Edits to a minibinder against heat shock protein 70

The target is heat shock protein 70 from Panagrolaimus sp. ES5.

Target sequence: ANGAAILAAHLSKSFDTSIQNIRLLDVIPRSLGTDLYQSKKDKNGYYNIVAKRNTSFPFELKSECTTLYANQDEMEFVVYEGDEEEVTKNKKLGNFTLMNILPGRQGIPKIEINFRVDENAILTVSAVDKRNGSSESLQIVSDKGRLTDAEIIQMSREIQSYPEEIVID

Starting binder sequence: SEEIEELAREDGYIPETYEEFLAYMLAEMQIPDPENPTPEEREARRRPSIYFDPEDPENNRRLFERFRRRRARQ

Co-folded model of the target and the binder:
Amino acid sequence: ANGAAILAAHLSKSFDTSIQNIRLLDVIPRSLGTDLYQSKKDKNGYYNIVAKRNTSFPFELKSECTTLYANQDEMEFVVYEGDEEEVTKNKKLGNFTLMNILPGRQGIPKIEINFRVDENAILTVSAVDKRNGSSESLQIVSDKGRLTDAEIIQMSREIQSYPEEIVID
Amino acid sequence: SEEIEELAREDGYIPETYEEFLAYMLAEMQIPDPENPTPEEREARRRPSIYFDPEDPENNRRLFERFRRRRARQ
Repeated sequence: ANGAAILAAHLSKSFDTSIQNIRLLDVIPRSLGTDLYQSKKDKNGYYNIVAKRNTSFPFELKSECTTLYANQDEMEFVVYEGDEEEVTKNKKLGNFTLMNILPGRQGIPKIEINFRVDENAILTVSAVDKRNGSSESLQIVSDKGRLTDAEIIQMSREIQSYPEEIVID
Repeated sequence: SEEIEELAREDGYIPETYEEFLAYMLAEMQIPDPENPTPEEREARRRPSIYFDPEDPENNRRLFERFRRRRARQ
């Protein structure tokens, strides 16, 4: 069957009732974001919410960041779920590191952060250096619900051929 | 500017106006990096920063409001 044609017909019928109810059930229950820093002196980042709680999926939402130091060539992103204002009070879902950021003055690189949740509620967080296209991503998959901790994310990324032992720090 | 640069190095400084905030952010960008970073400073060099573009006033006003809110709670 043609999935796009079925979806289009379904959407045209749903203006009345049922599809809108289905879409309301498909929401992220808590906000999603990363930490970002305002100053070299900050001990903790602030919580940069990219997708607000109750956003219907599928979606793709973007944010921007830059380097904190001159000639910084890599950047670690920590992914959080929650609605606490202090970033460290939210649940850490995982982390990843963007490499090969083009060198430059502090604040010149433009890094695009993308949060995508597909129809299966799988979260993919990516970062791209807009100047050279370098990118990295993290996929978060849950078998007990919506989102999982970092160890399951690690398994999902590294298990293309072989299962890997979960490492907990 | 020299005054803002000194204030930018102090904990607890909260710019009162948008113009002071812009000067503060520019002064932060001018703080020299350490020549021989400690391991802790090397880890900090991997951190993502808020995006600040002096040519984007809508974004800069949003950052100012967030900055003030965060500092007021400390």

No binder here has been made or assayed, and all structures and effects on binding are predictions.

The first step is Arg69His, in the binder's fourth helix, where the arginine has no steady contact with the target. The variant ranks about level with the starting design, which remains the working design. Histidine only grazes target Glu85, so little changes at the interface.

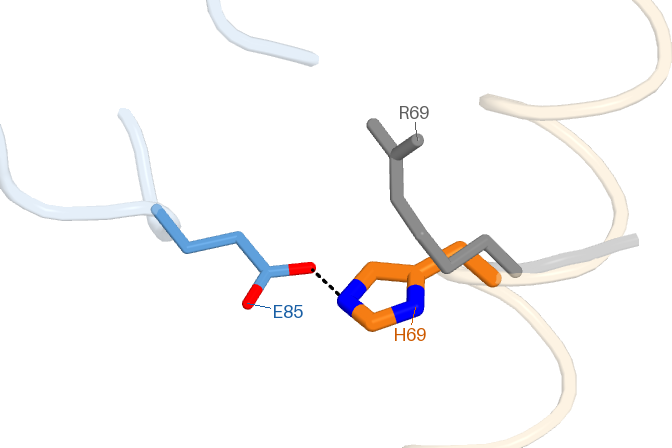
Arg69His near target Glu85, with the old side chain gray, the new one orange and target residues blue. Each close-up shows one of several predicted models, with close polar atoms joined by dashes; the text follows the consensus of the predictions, so the two can differ.

Tyr24Trp/Arg46Lys comes next. Tyr24, in helix 2, brushes target Ser39. Arg46, in helix 3, forms salt bridges with target Glu74 and Glu76 and hydrogen-bonds to Thr97. The pair is predicted to be harmless but is not kept. Tryptophan still brushes Ser39. Lysine loses the salt bridges and the Thr97 bond, yet retains packing on Glu74 and a backbone bond to Glu76, which may suffice.

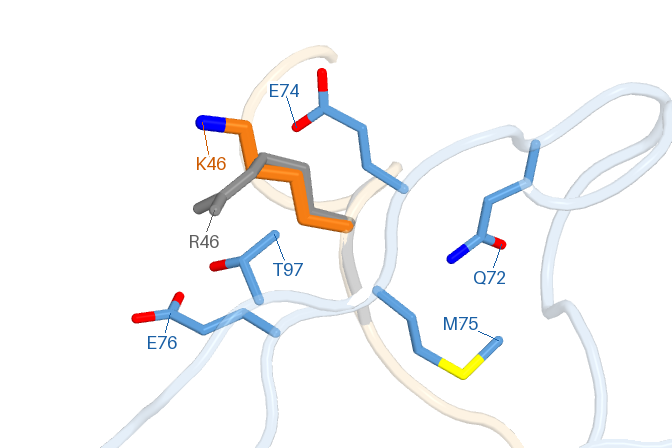
Arg46Lys with target Glu74, Glu76 and Thr97.

Phe67Tyr adds a hydroxyl to a helix 4 ring that rests on target Gln38. There is no predicted gain or loss, and phenylalanine stays. Tyrosine packs on the same glutamine, suggesting that either ring serves.

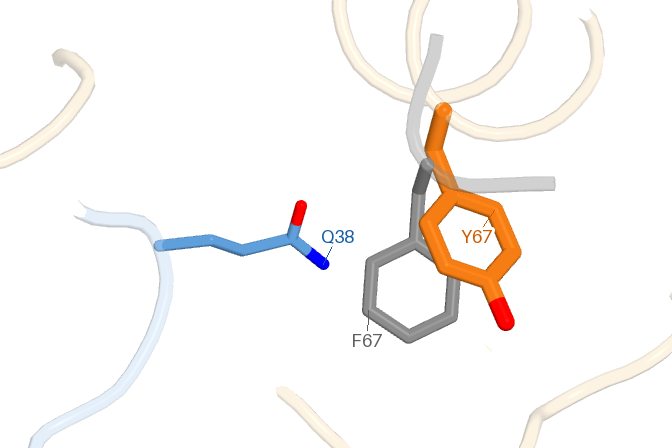
Phe67Tyr beside target Gln38.

Glu28Asp/Ile31Met alters a helix 2 glutamate that hydrogen-bonds to target Ser39 and a loop isoleucine whose backbone bonds to Lys40. The ranking holds steady, and neither edit is retained. Aspartate still bonds to Ser39 and also contacts Lys40, while methionine keeps the backbone bond and packs on Lys41. Both edits are conservative, which probably explains the tolerance.

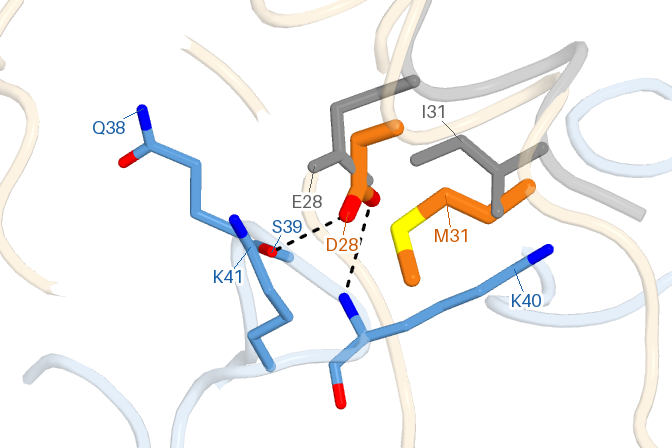
Glu28Asp/Ile31Met along target Gln38, Ser39, Lys40 and Lys41.

Arg47Glu/Arg70Ala replaces two binder arginines. Arg47, in the loop after helix 3, packs on target Tyr37 and Leu68 and hydrogen-bonds to the Asp42 backbone. Arg70, in helix 4, pairs with target Asp42, packs on Tyr46 and bonds to Gln38 and the Asn44 backbone. The result is a large predicted loss, and the pair is discarded. The model can no longer place the binder reliably. Reversing one charge and removing another long polar side chain plausibly strips away anchors, though the two effects cannot be separated.

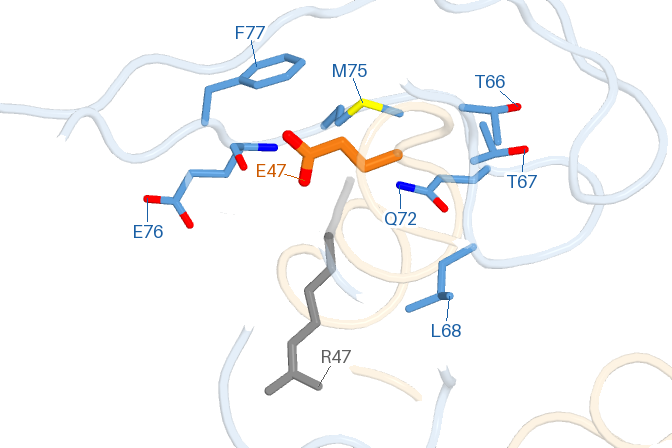
Arg47Glu, laid onto the earlier design's pose, among target residues including Leu68, Gln72 and Glu76.

Glu28Thr shortens and neutralizes the side chain that bonds to target Ser39. By the model, this variant is about as likely to bind as the working design, which stands. Threonine loses that bond and only skims target Gln38 and Gln106, so the bond seems dispensable here.

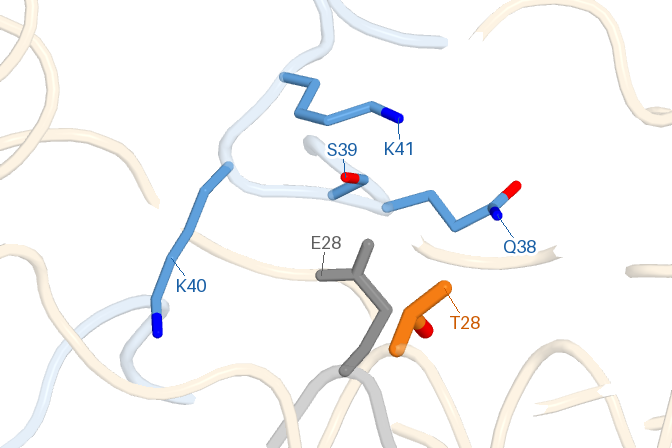
Glu28Thr near target Gln38, Ser39, Lys40 and Lys41.

Arg45Lys changes a helix 3 residue that lies against target Tyr69 and bonds through its backbone to Gln72. The edit is predicted to be neutral and is left out. Lysine preserves both contacts, presumably because neither needs arginine's guanidinium group.

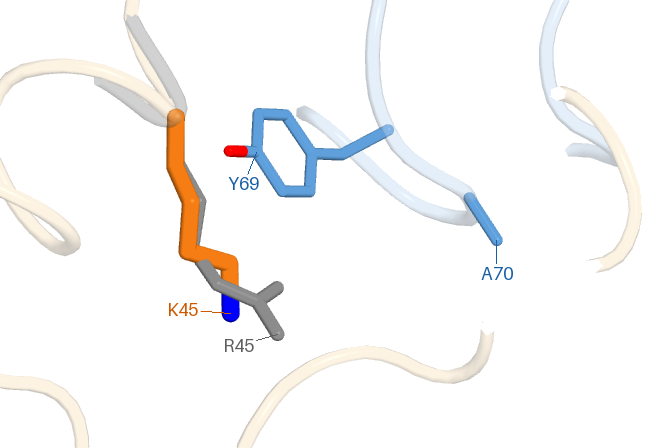
Arg45Lys beside target Tyr69 and Ala70.

Ala8Phe puts a large ring in helix 1, where the alanine backbone hydrogen-bonds to target Lys41. The variant ranks much the same, so alanine remains. Phenylalanine finds no lasting partner on the target, and the lost backbone bond apparently matters little.

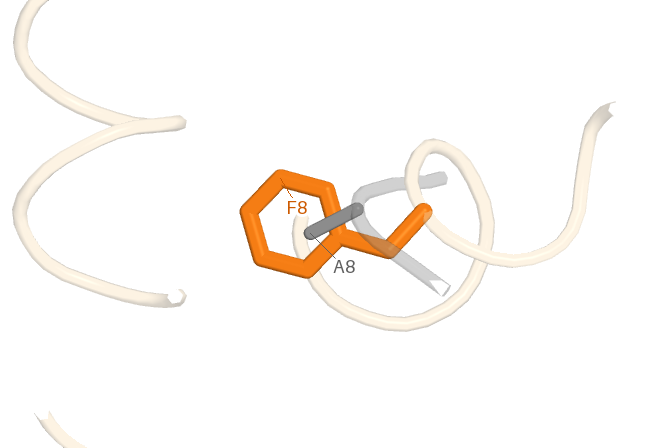
Ala8Phe, with the old binder laid onto the new pose and no target residue close enough to draw.

Phe21Tyr edits a helix 2 residue with no steady target contact. It brings a large predicted gain and enters the working design. Tyrosine touches target Gln38 only lightly, while the backbone of binder Leu63 gains a bond to that glutamine and Arg70 gains one to the target Gly45 backbone. The hydroxyl may help settle Gln38 between binder helices 2 and 4, although such light contact does not fully explain the size of the gain.

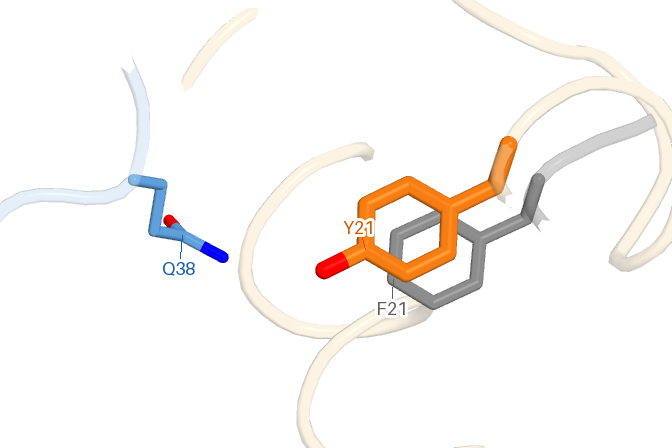
Phe21Tyr beside target Gln38.

Asp11Pro falls in the loop after helix 1, where the aspartate makes no regular contact with the target. The variant ranks worse and is set aside. Proline also stays clear of the target, but the bond from binder Leu63 to target Gln38 disappears. Any effect is probably indirect, perhaps through the shape of the loop.

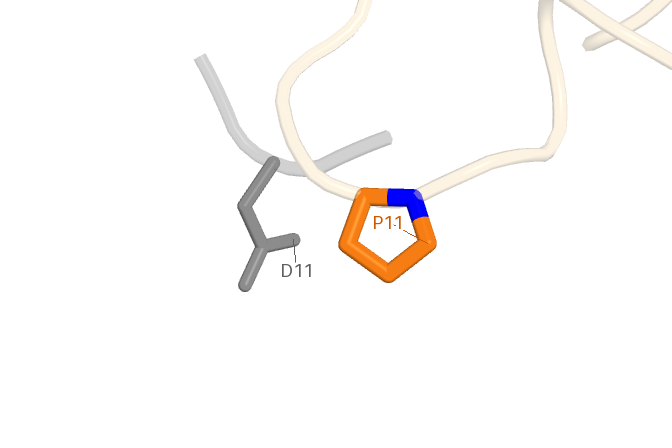
Asp11Pro, with the old binder laid onto the new pose and no target residue near enough to show.

Phe67Lys swaps the ring against target Gln38 for a flexible, charged chain. The edit is predicted to be harmful and is dropped. Lysine packs on and hydrogen-bonds to target Tyr46 instead, and binder Arg70 loses its salt bridge to Asp42. Since tyrosine is tolerated here, the loss may reflect the missing ring or the added charge in an arginine-rich helix.

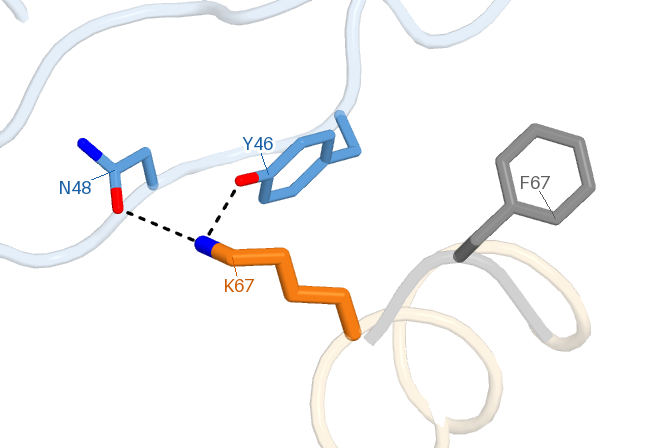
Phe67Lys near target Tyr46 and Asn48, with the old binder laid onto the new pose.

Asp11Pro/Met25Arg combines the loop proline with an edit in helix 2, and neither original residue contacts the target consistently. This variant ranks better, and both edits are carried forward. Arginine packs along target Gln38 and hydrogen-bonds to its backbone, which methionine's side chain cannot do in the same way. Proline merely brushes target Lys41, though the backbones of binder Ala8 and Glu10 now bond to that lysine. Because the proline alone ranks worse, Arg25 is the likely source of the gain.

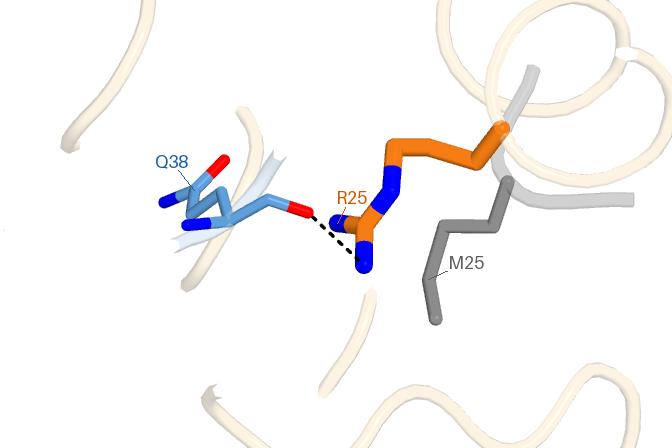
Met25Arg beside target Gln38.

Tyr51Pro lies in the loop after helix 3. The tyrosine packs on target Glu64, Cys65, Thr66 and Lys110 and bonds to the Pro109 backbone. By the model, the variant is more likely to bind, and it becomes the working design. Proline keeps only the packing on Glu64 and Cys65, so added contact is not the explanation. Its ring may instead stiffen the loop in a shape that fits the target.

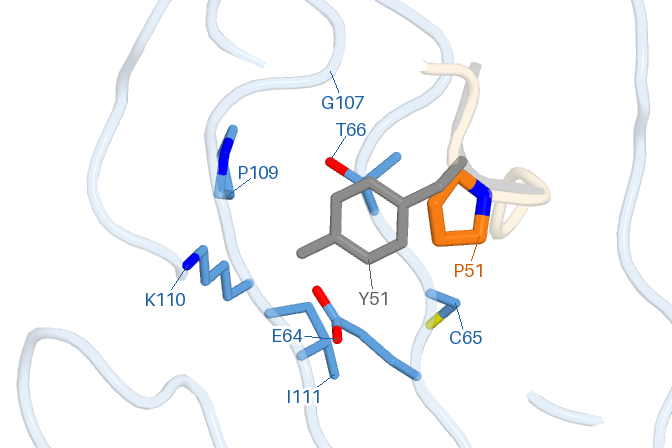
Tyr51Pro among target residues including Glu64, Cys65, Thr66 and Lys110.

Phe67Arg replaces a ring that by now only grazes target Gln38 and Tyr46. The variant ranks far worse and is rejected. Arginine packs on Tyr46, but the hydrogen bond that binder Tyr21 now makes to Gln38 is lost, as are the Ala8 and Glu10 bonds to Lys41. Together with the lysine result, this suggests that an uncharged ring here supports neighboring contacts.

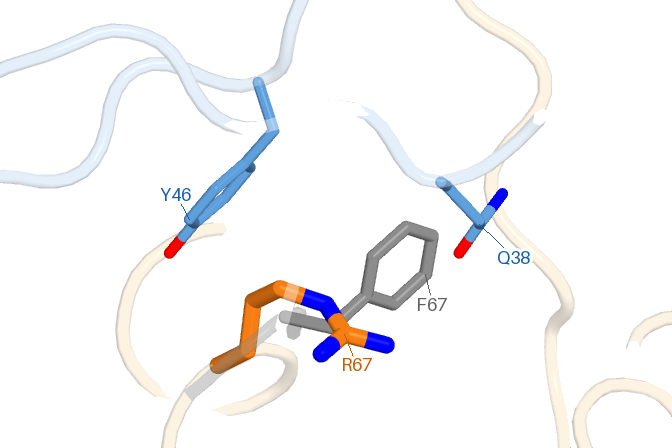
Phe67Arg with target Gln38 and Tyr46, the old binder laid onto the new pose.

Met29Arg/Asp33Glu changes a helix 2 methionine that rests on target Gln106 and a loop aspartate that pairs with Lys40 and packs on Tyr69. Predicted binding is essentially unchanged, and the working design stays as it is. Arginine still rests on Gln106, and glutamate keeps the salt bridge and the packing, so these positions appear to allow some latitude.

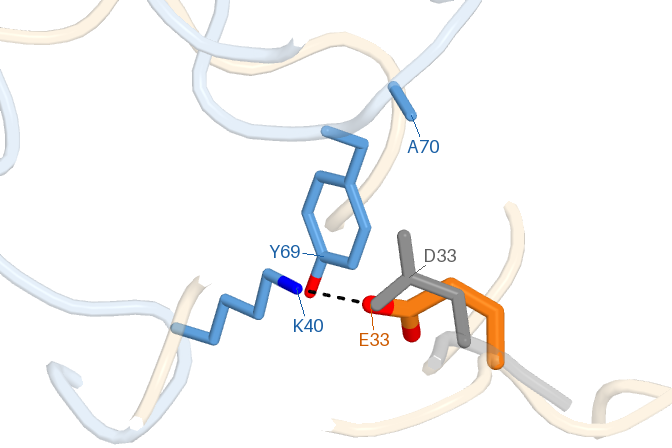
Asp33Glu with target Lys40, Tyr69 and Ala70.

Arg70Trp removes an arginine that now bonds to the backbone of target Asn44 and Gly45, packs on Tyr46 and pairs with Glu86. The edit is predicted to be very harmful and is not adopted. Tryptophan packs on Asp42, Asn44, Gly45 and Tyr46 but forms neither the hydrogen bonds nor the salt bridge. Bulk seems a poor substitute for arginine's charge and donor groups, consistent with the earlier loss involving Arg70Ala.

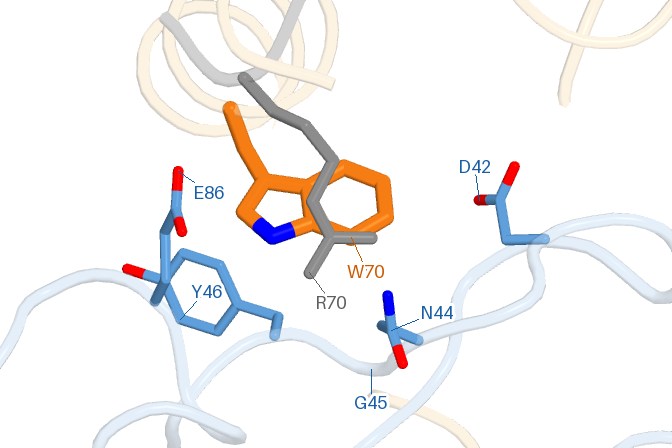
Arg70Trp against target Asp42, Asn44, Gly45, Tyr46 and Glu86.

Arg25Met restores the original residue in place of the arginine that packs on target Gln38 and bonds to its backbone. A large predicted loss follows, so arginine stays. Methionine hardly reaches Gln38, and the bond is gone. With Pro11 unchanged, this step isolates Arg25 and supports the value of a long hydrogen-bond donor here.

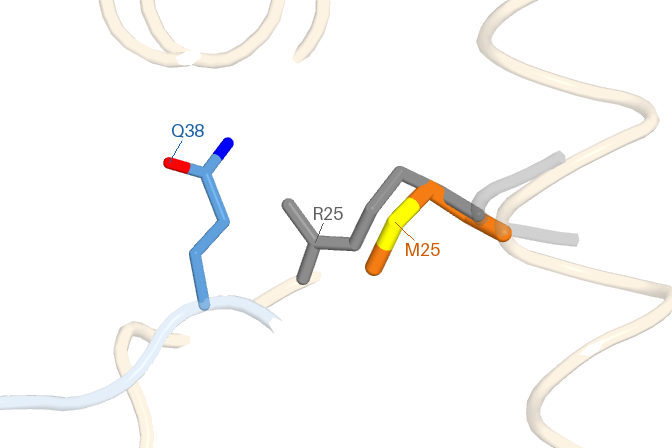
Arg25Met beside target Gln38.

The best design carries Asp11Pro/Phe21Tyr/Met25Arg/Tyr51Pro. It ranks far better than the start, and its interface is modelled with confidence.

Final binder sequence: SEEIEELAREPGYIPETYEEYLAYRLAEMQIPDPENPTPEEREARRRPSIPFDPEDPENNRRLFERFRRRRARQ

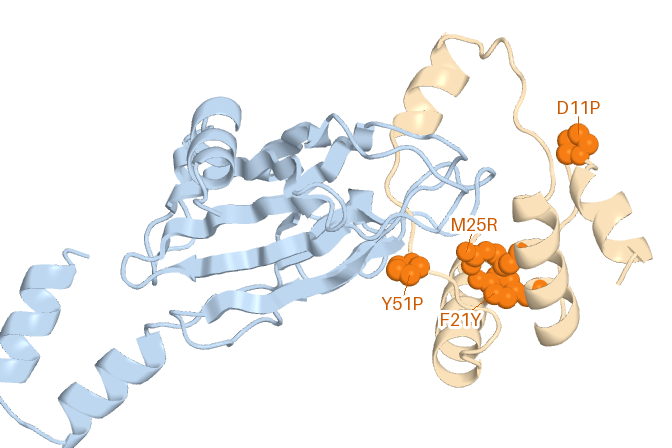
The final complex, with the target pale blue, the binder pale orange and side chains that differ from the start as orange spheres.

The predictions favor a binder that surrounds target Gln38 with hydrogen-bonding groups, using tyrosine at binder position 21 and arginine at 25, with an aromatic ring nearby at 67. They also favor arginine at 70, facing the target's Asn44 and Gly45 backbone, Tyr46 and Glu86. In the modelled complex, binder residues 46 to 50 form backbone bonds with target Tyr37, Thr66 and Glu76, and Pro48 sits against nonpolar Leu36, Cys65, Met75 and Phe77. Position 48 is never varied, so its importance is inferred from structure alone. Proline is preferred over tyrosine at binder position 51, while 28, 29, 33, 45 and 46 tolerate the edits tried. The predictions disfavor a positive charge at binder position 67, tryptophan at 70, methionine at 25, proline at 11 without Arg25, and the combined Arg47Glu/Arg70Ala edit.